Engineer: The target is a peptidase S24/S26A/S26B/S26C domain-containing protein.

Target sequence: MSWADRAKEVLRGGKSTTVRPRGHSMKPKVNDGDLVTLQPAQADDLVVGDIVLVRVSGSDYLHLVKAIDGSRFQIGNNRGRINGWVGRNAIYGRAIKVEPT

Starting nanobody, numbered sequentially along the chain: QVQLVESGGALVQPGGSLRLSCAASGFTFGILSMRWYRQAPGKEREWVAGINIETGSTSYEDSVKGRFTISRDDARNTVYLQMNSLKPEDTAVYYCAAVVALDSNGLRRERYWGQGTQVTVSS

A model of the two together, with the target as the first chain:
């Protein structure tokens, strides 16, 4: 069971949800414990710099779209680490609001 | 109403060049990205090239790298696709698409399509 499983289910149902991610890898765009509002996003509407709820190599992340190559998306954190490339089905939602804790 | 209008499609010989244009109008806040797609007869529409309007960053499908160049105008409402060294396999209807901001921070957004412009590469 992933920390994001409830959010993924809500997003698949076409509804907005919130998460409180932990860690420091997205600072200062997302700080530890911030309340992040997500909505379902069509992968074709994403742009570089979007914060997404995404699955990469079996793990769920709230990370950045670093590059776009057609229907494939490079995912990474805000500290220079690249998670890898994913297809459109790995992206569950897009952040539309980040509220400090 | 947001509109995208492609132009520049033509019949050309292999090895030739074409420049496609896509002019956007009717948006209030701005365009986030623009992309070119193409659709050959009997095939699914496929991505060709894209540009992030804010940064100017570009990307290309592998089969067109080194031959095609996407660029934008200074007003950020028109993009171009310069197509060099054209091959018969480049024959398709070429479509422009834009992701358009619906608010000042781009969080609300919508994708719009042009009508397409025919490119035919034939000897």
């Amino acid at each position: 069971m992933s920390w994001a499983d409830r959010a993924k289910e809500v997003l698949r149902g076409g509804k907005s949800t919130t998460v409180r991610p932990r860690g420091h890898s997205m600072k200062p765009k997302v700080n530890d414990g911030d309340l992040v509002t997500l909505q379902p996003a069509q992968a074709d509407d994403l742009v570089v710099g979007d914060i997404v709820l995404v699955r990469v190599s079996g793990s769920d992340y709230l990370h950045l779209v670093k590059a776009i190559d057609g229907s494939r998306f490079q995912i990474g954190n805000n500290r220079g680490r690249i998670n890898g490339w994913v297809g459109r089905n790995a992206i569950y939602g897009r952040a539309i609001k980040v509220e400090p804790t | 109403q947001v509109q995208l209008v492609e132009s520049g499609g033509a019949l050309v010989q292999p090895g030739g060049s074409l420049r496609l244009s896509c002019a956007a109008s009717g948006f209030t806040f701005g365009i986030l990205s623009m992309r070119w797609y193409r659709q050959a007869p009997g095939k699914e529409r496929e991505w060709v090239a894209g540009i992030n309007i804010e940064t100017g960053s570009t990307s290309y499908e592998d089969s067109v790298k080194g031959r095609f160049t996407i660029s934008r105008d200074d007003a950020r409402n028109t993009v171009y696709l310069q197509m060099n060294s054209l091959k018969p396999e480049d024959t398709a209807v070429y479509y422009c698409a834009a992701v358009v901001a619906l608010d000042s921070n781009g969080l609300r957004r919508e994708r719009y399509w042009g009508q397409g412009t025919q490119v035919t590469v034939s000897s």

Analyst: Every structure and binding outcome here is computed, and none is measured.

Engineer: The binder's Arg109, in CDR3, forms a salt bridge with target Asp50, hydrogen-bonds to the Asp45 backbone, and rests against Asp45 and the like-charged Arg94. How does binding fare with Arg109Tyr?

Analyst: Predicted binding is severely impaired. The mutant has no reliable placement on the target. Losing the salt bridge may cost more than tyrosine can recover in this parent.

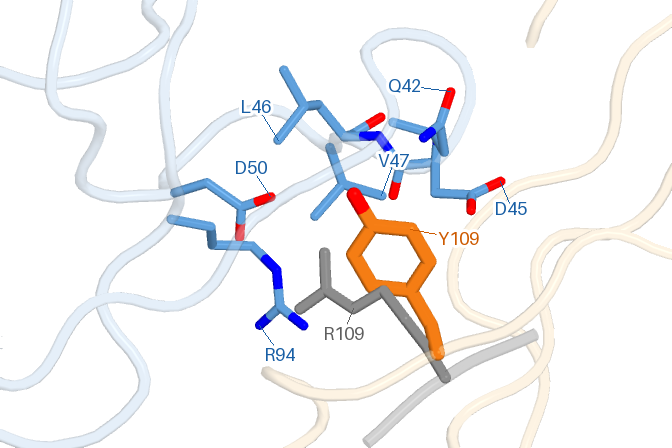
Arg109Tyr overlaid on the parent's pose, with the old side chain gray, the new one orange, and target residues including Asp45, Asp50 and Arg94 blue. The close-ups each come from a single predicted structure, whose polar contacts are dashed; the discussion ignores those that don't recur across predictions.

Engineer: Would Arg109Phe, replacing that same partner of target Asp50, outcompete the parent?

Analyst: No, it is predicted to lose heavily, and its binding mode is uncertain. Phenylalanine offers the target's Asp50 neither a charge nor a side-chain hydrogen bond, which may be the difficulty.

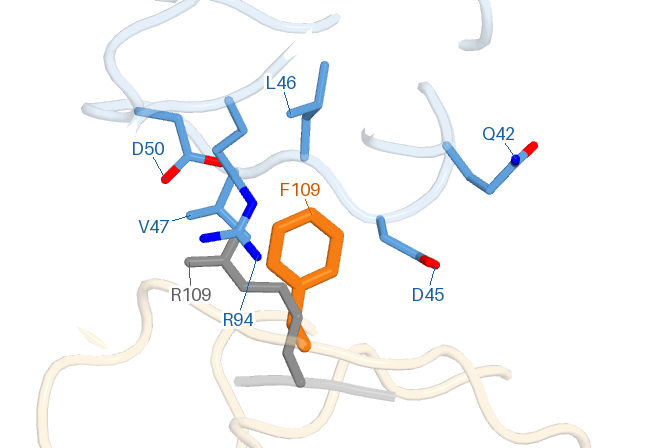
Arg109Phe overlaid on the parent's pose, beside target Asp45, Asp50 and Arg94.

Engineer: Val99, also in CDR3, sits against target Asp45. Is binding enhanced by Val99Thr?

Analyst: No, predicted binding is essentially unaltered, so the parent stays. Threonine, similar in shape to valine, keeps the contact and adds a hydrogen bond to target Asp45. That bond may only repay the cost of taking polar groups out of water.

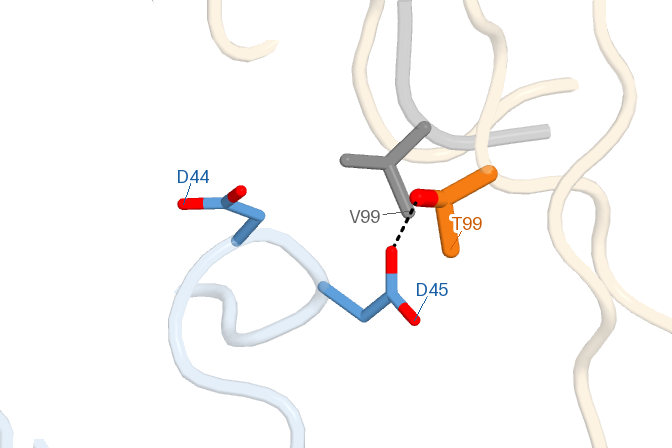
Val99Thr beside target Asp44 and Asp45.

Engineer: Val99Lys puts a positive charge at that contact with target Asp45. Is binding up, down or flat?

Analyst: Down, in the prediction, with no dependable pose to inspect. Although the charges look complementary, a long, flexible side chain may fit poorly where a compact one sat.

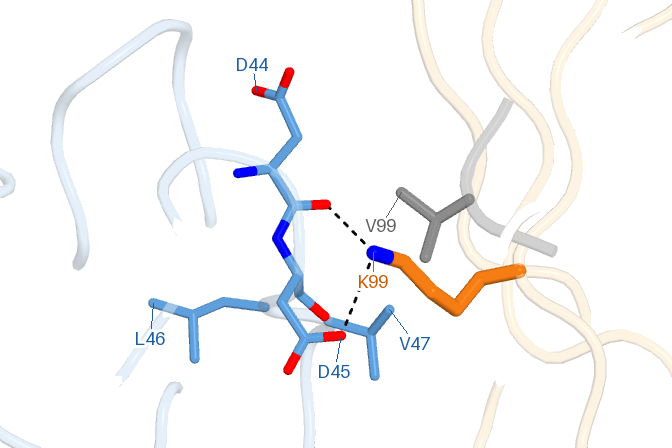
Val99Lys with target Asp44, Asp45, Leu46 and Val47.

Engineer: If Val99Arg replaces the same valine beside target Asp45, is the complex more or less stable?

Analyst: It is predicted to be less stable, and its geometry is unresolved. Together with lysine, this suggests that shape matters more at binder position 99 than matching the nearby negative charge.

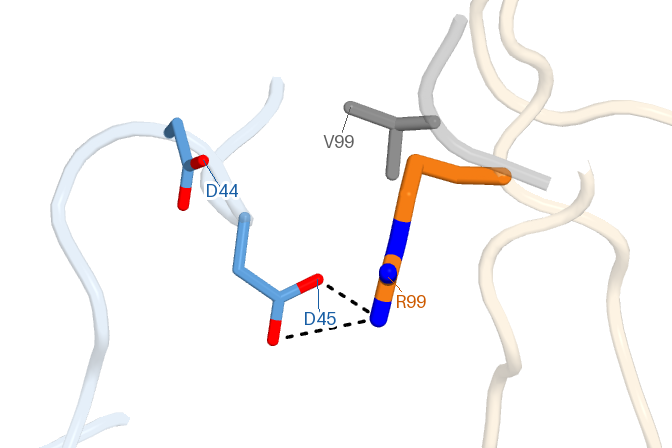
Val99Arg beside target Asp44 and Asp45.

Engineer: Val99Thr now comes with Glu110Ser in CDR3. The valine touches target Asp45, while the glutamate has no lasting target contact. What is the effect?

Analyst: Neutral: modelled binding is about the same. Thr99 only grazes target Asp44 and Asp45, and Ser110 finds no regular partner. Threonine's earlier hydrogen bond is absent, which suggests it is worth little.

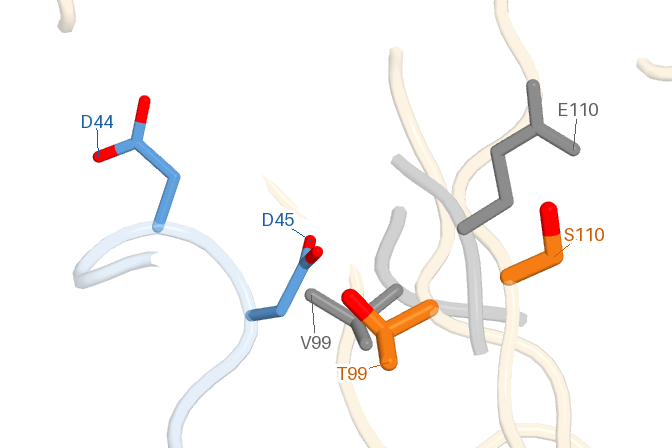
Val99Thr and Glu110Ser with target Asp44 and Asp45.

Engineer: Asn52 in CDR2 just brushes target Val48, as Gly106 in CDR3 does target Arg94. Characterise the outcome of Asn52Val with Gly106Phe.

Analyst: Greatly impaired binding is predicted. No trustworthy pose emerges, so contacts cannot assign the blame. Replacing glycine with a bulky residue could restrict the loop's shape, but either substitution might be responsible.

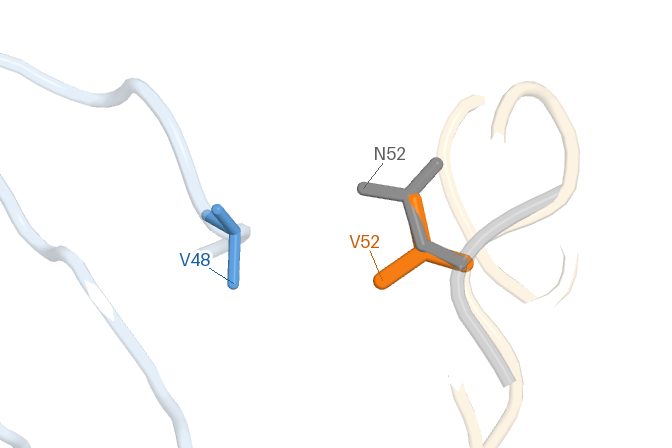
Asn52Val beside target Val48.

Engineer: Would Asn52Glu alone, at that faint contact with target Val48, outcompete the parent?

Analyst: Yes, the prediction is that it would, and it becomes the parent. Glu52 lies against target Val47 and Val48 and hydrogen-bonds to the Val48 backbone. The binder's Leu32 and Val99 also gain contact with target Val47. Glutamate's extra length probably lets it reach a backbone amide and settle the binder against this loop.

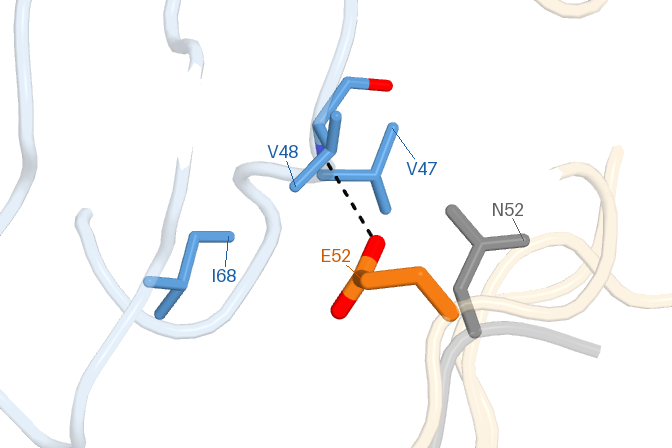
Asn52Glu with target Val47, Val48 and Ile68.

Engineer: Ser59 in CDR2 hydrogen-bonds to the backbone of target Ile68, and Arg109 still engages target Asp45, Asp50 and Arg94. Is binding enhanced by Ser59Leu with Arg109Trp?

Analyst: No, it is predicted to be sharply diminished, with no clear docking arrangement. The pair removes a hydroxyl and a charge while adding bulk at both sites, and either change could explain the loss.

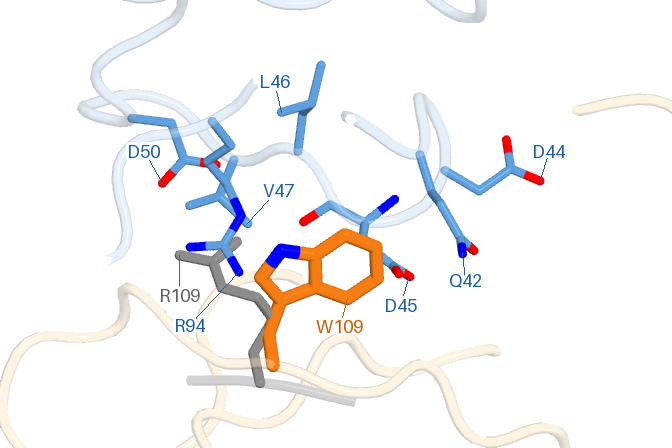
Arg109Trp overlaid on the parent's pose, near target Asp45, Val47, Asp50 and Arg94.

Engineer: The binder's Glu52 holds target Val47 and Val48, and its Ser59 bonds to target Ile68. Up, down or flat after Glu52Arg with Ser59Ala?

Analyst: Computed binding is down, and the binder shifts. Arg52 bonds to the target's Leu46 backbone and touches Ile68, while Ala59 meets target Gly70. Binder Arg35 and Arg111 gain contacts with target Asp44 and Gln42, respectively. However, Arg35 loses its bond to target Leu46, and Leu32 and Val99 leave target Val47. The new contacts apparently fail to replace the old.

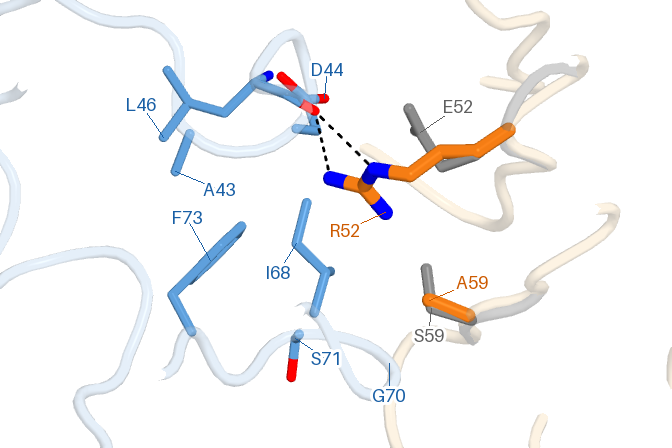
Glu52Arg and Ser59Ala, with the parent overlaid on the mutant's pose, near target Leu46, Ile68 and Gly70.

Engineer: Val99 touches target Val47, while Arg109 bridges to target Asp50 and contacts Asp45 and Arg94. With Val99Ile and Arg109Tyr, is the complex more or less stable?

Analyst: More stable, as modelled, and both substitutions are carried forward. Ile99 stays on target Val47. Tyr109 keeps the bond to the target's Asp45 backbone, reaches Val47, and hydrogen-bonds to Asp50 and Arg94. Binder Leu107 gains target Lys97, though Arg111 loses its salt bridge to target Asp44.

A neutral ring with a hydroxyl plausibly suits this mix of greasy and charged residues, without repelling target Arg94. Since Arg109Tyr alone fares badly in the starting design, it seems to need Glu52, Ile99 or both in the binder.

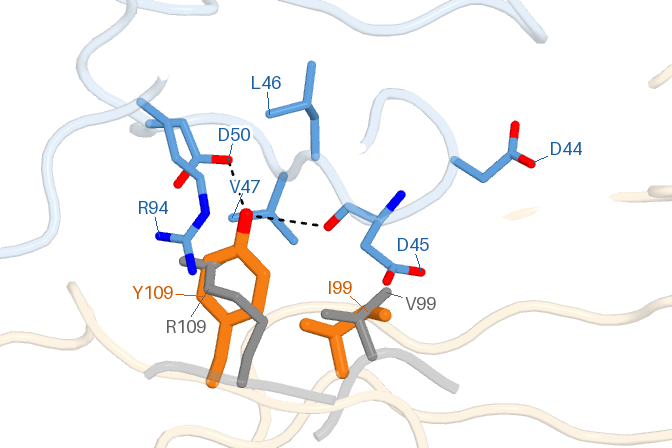
Arg109Tyr and Val99Ile with target Asp45, Val47, Asp50 and Arg94.

Engineer: Leu107 in CDR3 bonds through its backbone to target Arg94 and lies against Ile96 and Lys97 on that strand. Ile99 touches target Val47. Characterise the effect of Ile99Val with Leu107Arg.

Analyst: Very unfavourable: predicted binding suffers badly, and no pose is convincing. Arginine might be repelled by target Arg94 and Lys97, but the smaller valine could also contribute.

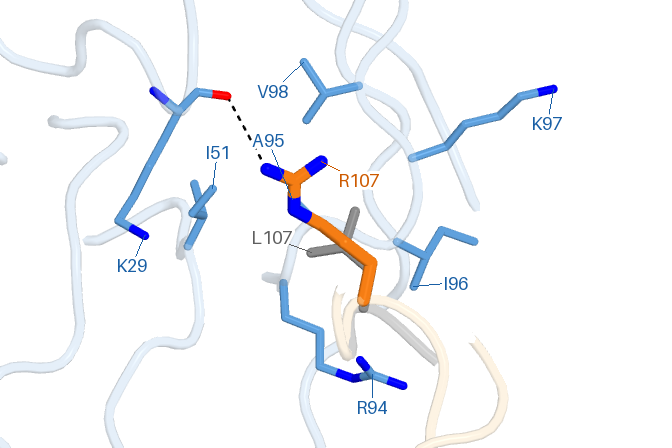
Leu107Arg with target residues including Arg94, Ile96 and Lys97.

Engineer: What is the outcome of Ser59Ile alone, replacing the serine that bonds to the target's Ile68 backbone?

Analyst: Binding is greatly impaired in the model. Ile59 presses against target Ile68 and Asp69, but the hydrogen bond is gone. A small polar residue seems to suit this exposed backbone better, consistent with the losses in the mutants carrying leucine or alanine here.

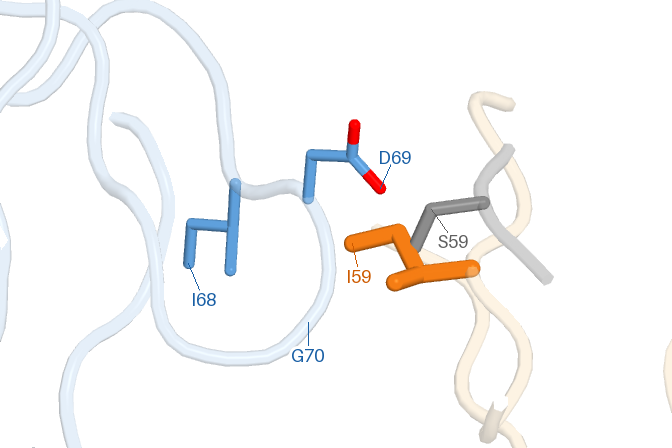
Ser59Ile beside target Ile68, Asp69 and Gly70.

Engineer: Glu52 touches target Val48 and bonds to its backbone, while Arg111 in CDR3 now forms a salt bridge with target Asp45. Would Glu52Gln with Arg111Thr outcompete the parent?

Analyst: No, it is expected to lose by a wide margin, and it cannot be placed reliably. Threonine cannot keep the salt bridge, and glutamine may accept the backbone bond less strongly, but their effects are not separated.

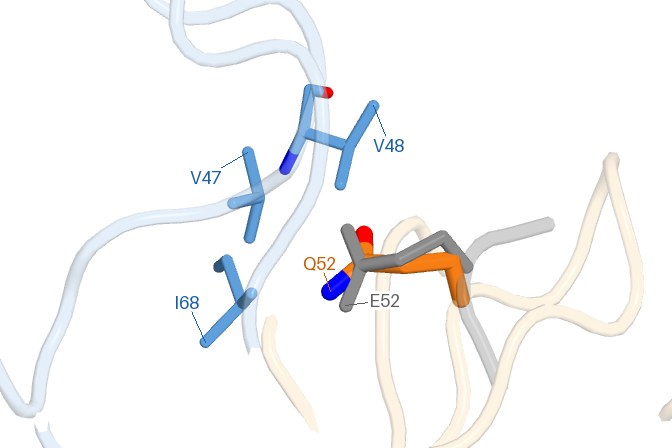
Glu52Gln with target Val47, Val48 and Ile68.

Engineer: Glu52Ser shortens that same partner of target Val48, and Arg108Trp replaces a CDR3 residue that only skims target Ile96. Does the pair enhance binding?

Analyst: No, predicted binding is much diminished, leaving the contacts uncertain. Serine is probably too short to reproduce glutamate's bond, although the bulky tryptophan could also disturb CDR3.

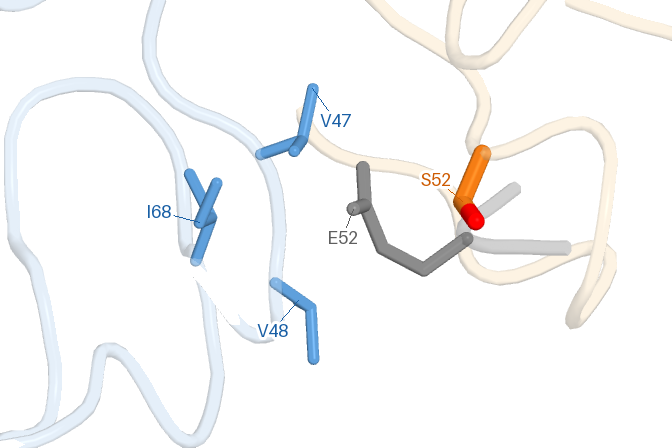
Glu52Ser with target Val47, Val48 and Ile68.

Engineer: Glu52Val with Arg111Lys changes the binder's links to the target's Val48 backbone and Asp45 side chain. Up, down or flat?

Analyst: Far down, by prediction. Val52 still touches target Val48 but makes no hydrogen bond. Lys111 keeps the salt bridge to target Asp45 and bonds to the Asp44 backbone. That points toward losing glutamate as the main cost, without proving it.

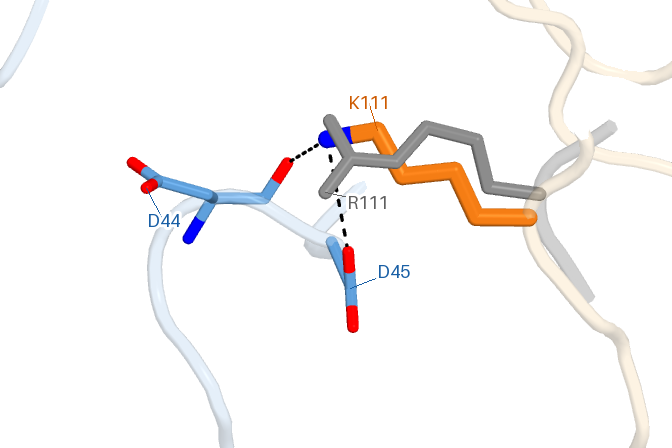
Arg111Lys beside target Asp44 and Asp45.

Engineer: The binder's Glu110 has no consistent target contact, and Arg111 both leans on and pairs with target Asp45. Would Glu110Lys with Arg111Lys make the complex more or less stable?

Analyst: More stable, according to the prediction, and this mutant becomes the parent. Lys111 retains the salt bridge, while Lys110 has no steady partner, so the contacts do not explain the gain. Added positive charge may suit this acidic part of the target, but neither substitution can take the credit alone.

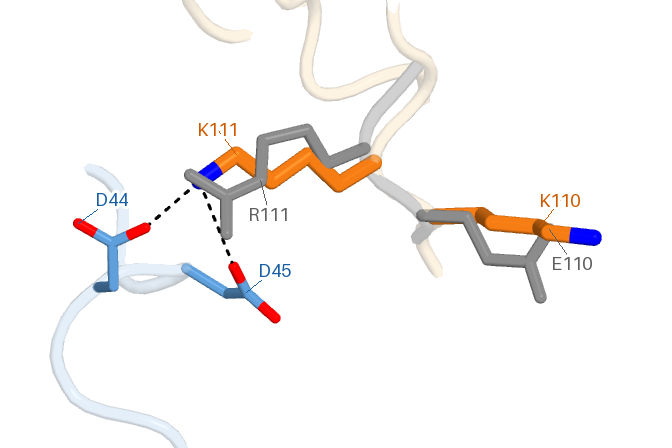
Arg111Lys and Glu110Lys with target Asp44 and Asp45.

Engineer: Ile99 rests on target Asp45 and Val47. Tyr109 touches target Val47 and hydrogen-bonds to Asp45, Asp50 and Arg94. What is the effect of reverting both, with Ile99Val and Tyr109Arg?

Analyst: Strongly unfavourable for predicted binding. Val99 retains only target Val47. Arg109 restores the salt bridge to target Asp50, but lacks the Val47 contact and brings positive charge back beside Arg94. The salt bridge seems insufficient compensation.

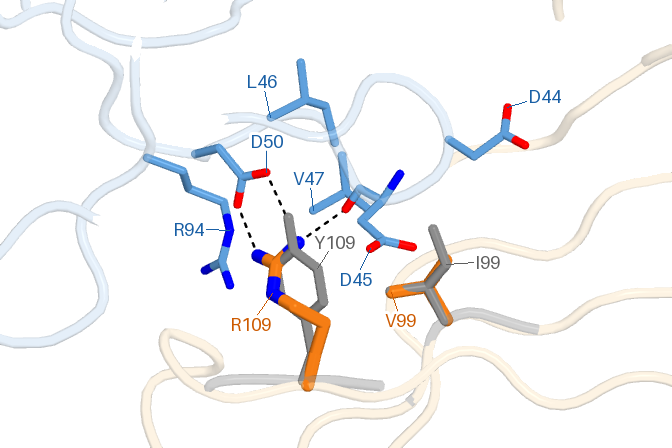
Tyr109Arg and Ile99Val with target Asp45, Val47, Asp50 and Arg94.

Engineer: Characterise the outcome of Tyr109Arg alone, changing those same tyrosine contacts while the binder keeps Ile99.

Analyst: Predicted binding is again severely impaired. Arg109 bonds to the target's Asp45 backbone and pairs with Asp50, close to the like-charged Arg94. Binder Trp47 and Lys111 gain contacts with target Asp69 and Asp44, respectively, but Leu107 loses target Lys97 and Lys111 loses its salt bridge. This isolates tyrosine as important in this parent, probably for combining packing with hydrogen bonds.

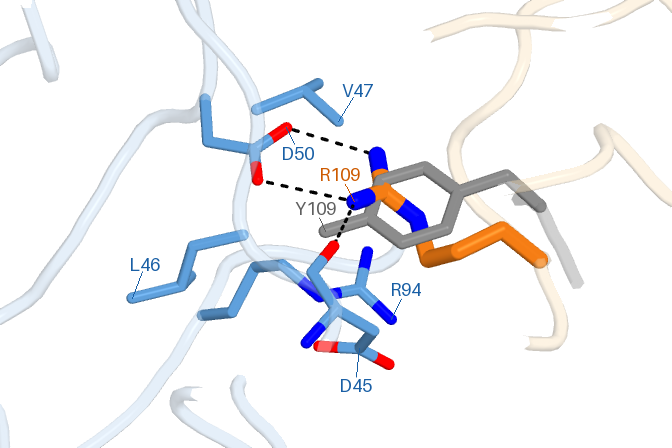
Tyr109Arg with target Asp45, Val47, Asp50 and Arg94.

Engineer: Which design is best overall?

Analyst: The one carrying Asn52Glu, Val99Ile, Arg109Tyr, Glu110Lys and Arg111Lys. It is predicted to bind far better than the start, with a confidently modelled interface.

Its sequence is: QVQLVESGGALVQPGGSLRLSCAASGFTFGILSMRWYRQAPGKEREWVAGIEIETGSTSYEDSVKGRFTISRDDARNTVYLQMNSLKPEDTAVYYCAAIVALDSNGLRYKKYWGQGTQVTVSS

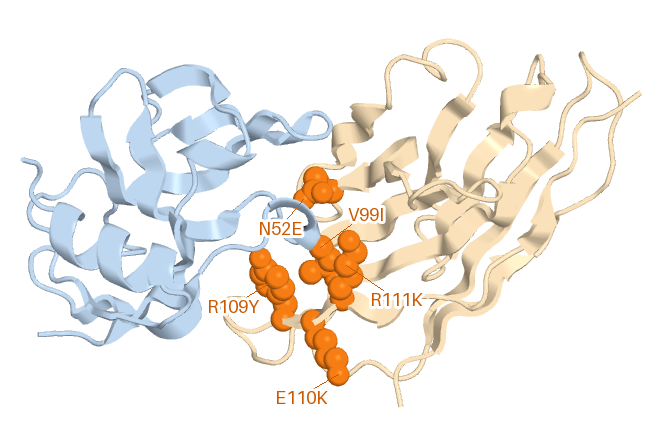
The final complex, with the target pale blue, the binder pale orange, and side chains that differ from the start as orange spheres.

Engineer: What does this target want from a binder?

Analyst: The predictions favour hydrophobic packing around target Val47, supplied by binder Leu32, Ile99 and Tyr109, surrounded by hydrogen bonds to the target's backbone. Binder Arg35 bonds to target Asp44 and Leu46, Glu52 to target Val48, and Leu107 to target Arg94 while covering Ile96 and Lys97.

On the binder, they favour glutamate at 52, a compact branched residue at 99, and a positive residue at 111 facing target Asp45, with lysines at 110 and 111 favoured as a pair. Tyrosine is preferred at 109, linking target Asp50 and Arg94, once Glu52 and Ile99 are present.

They argue for keeping serine at 59 and avoiding long positive side chains at 99. Bulk at 106 or 108 and arginine at 107 are also suspect, though only from paired substitutions. As Arg109Tyr shows, a substitution disfavoured in one parent can be favoured in another.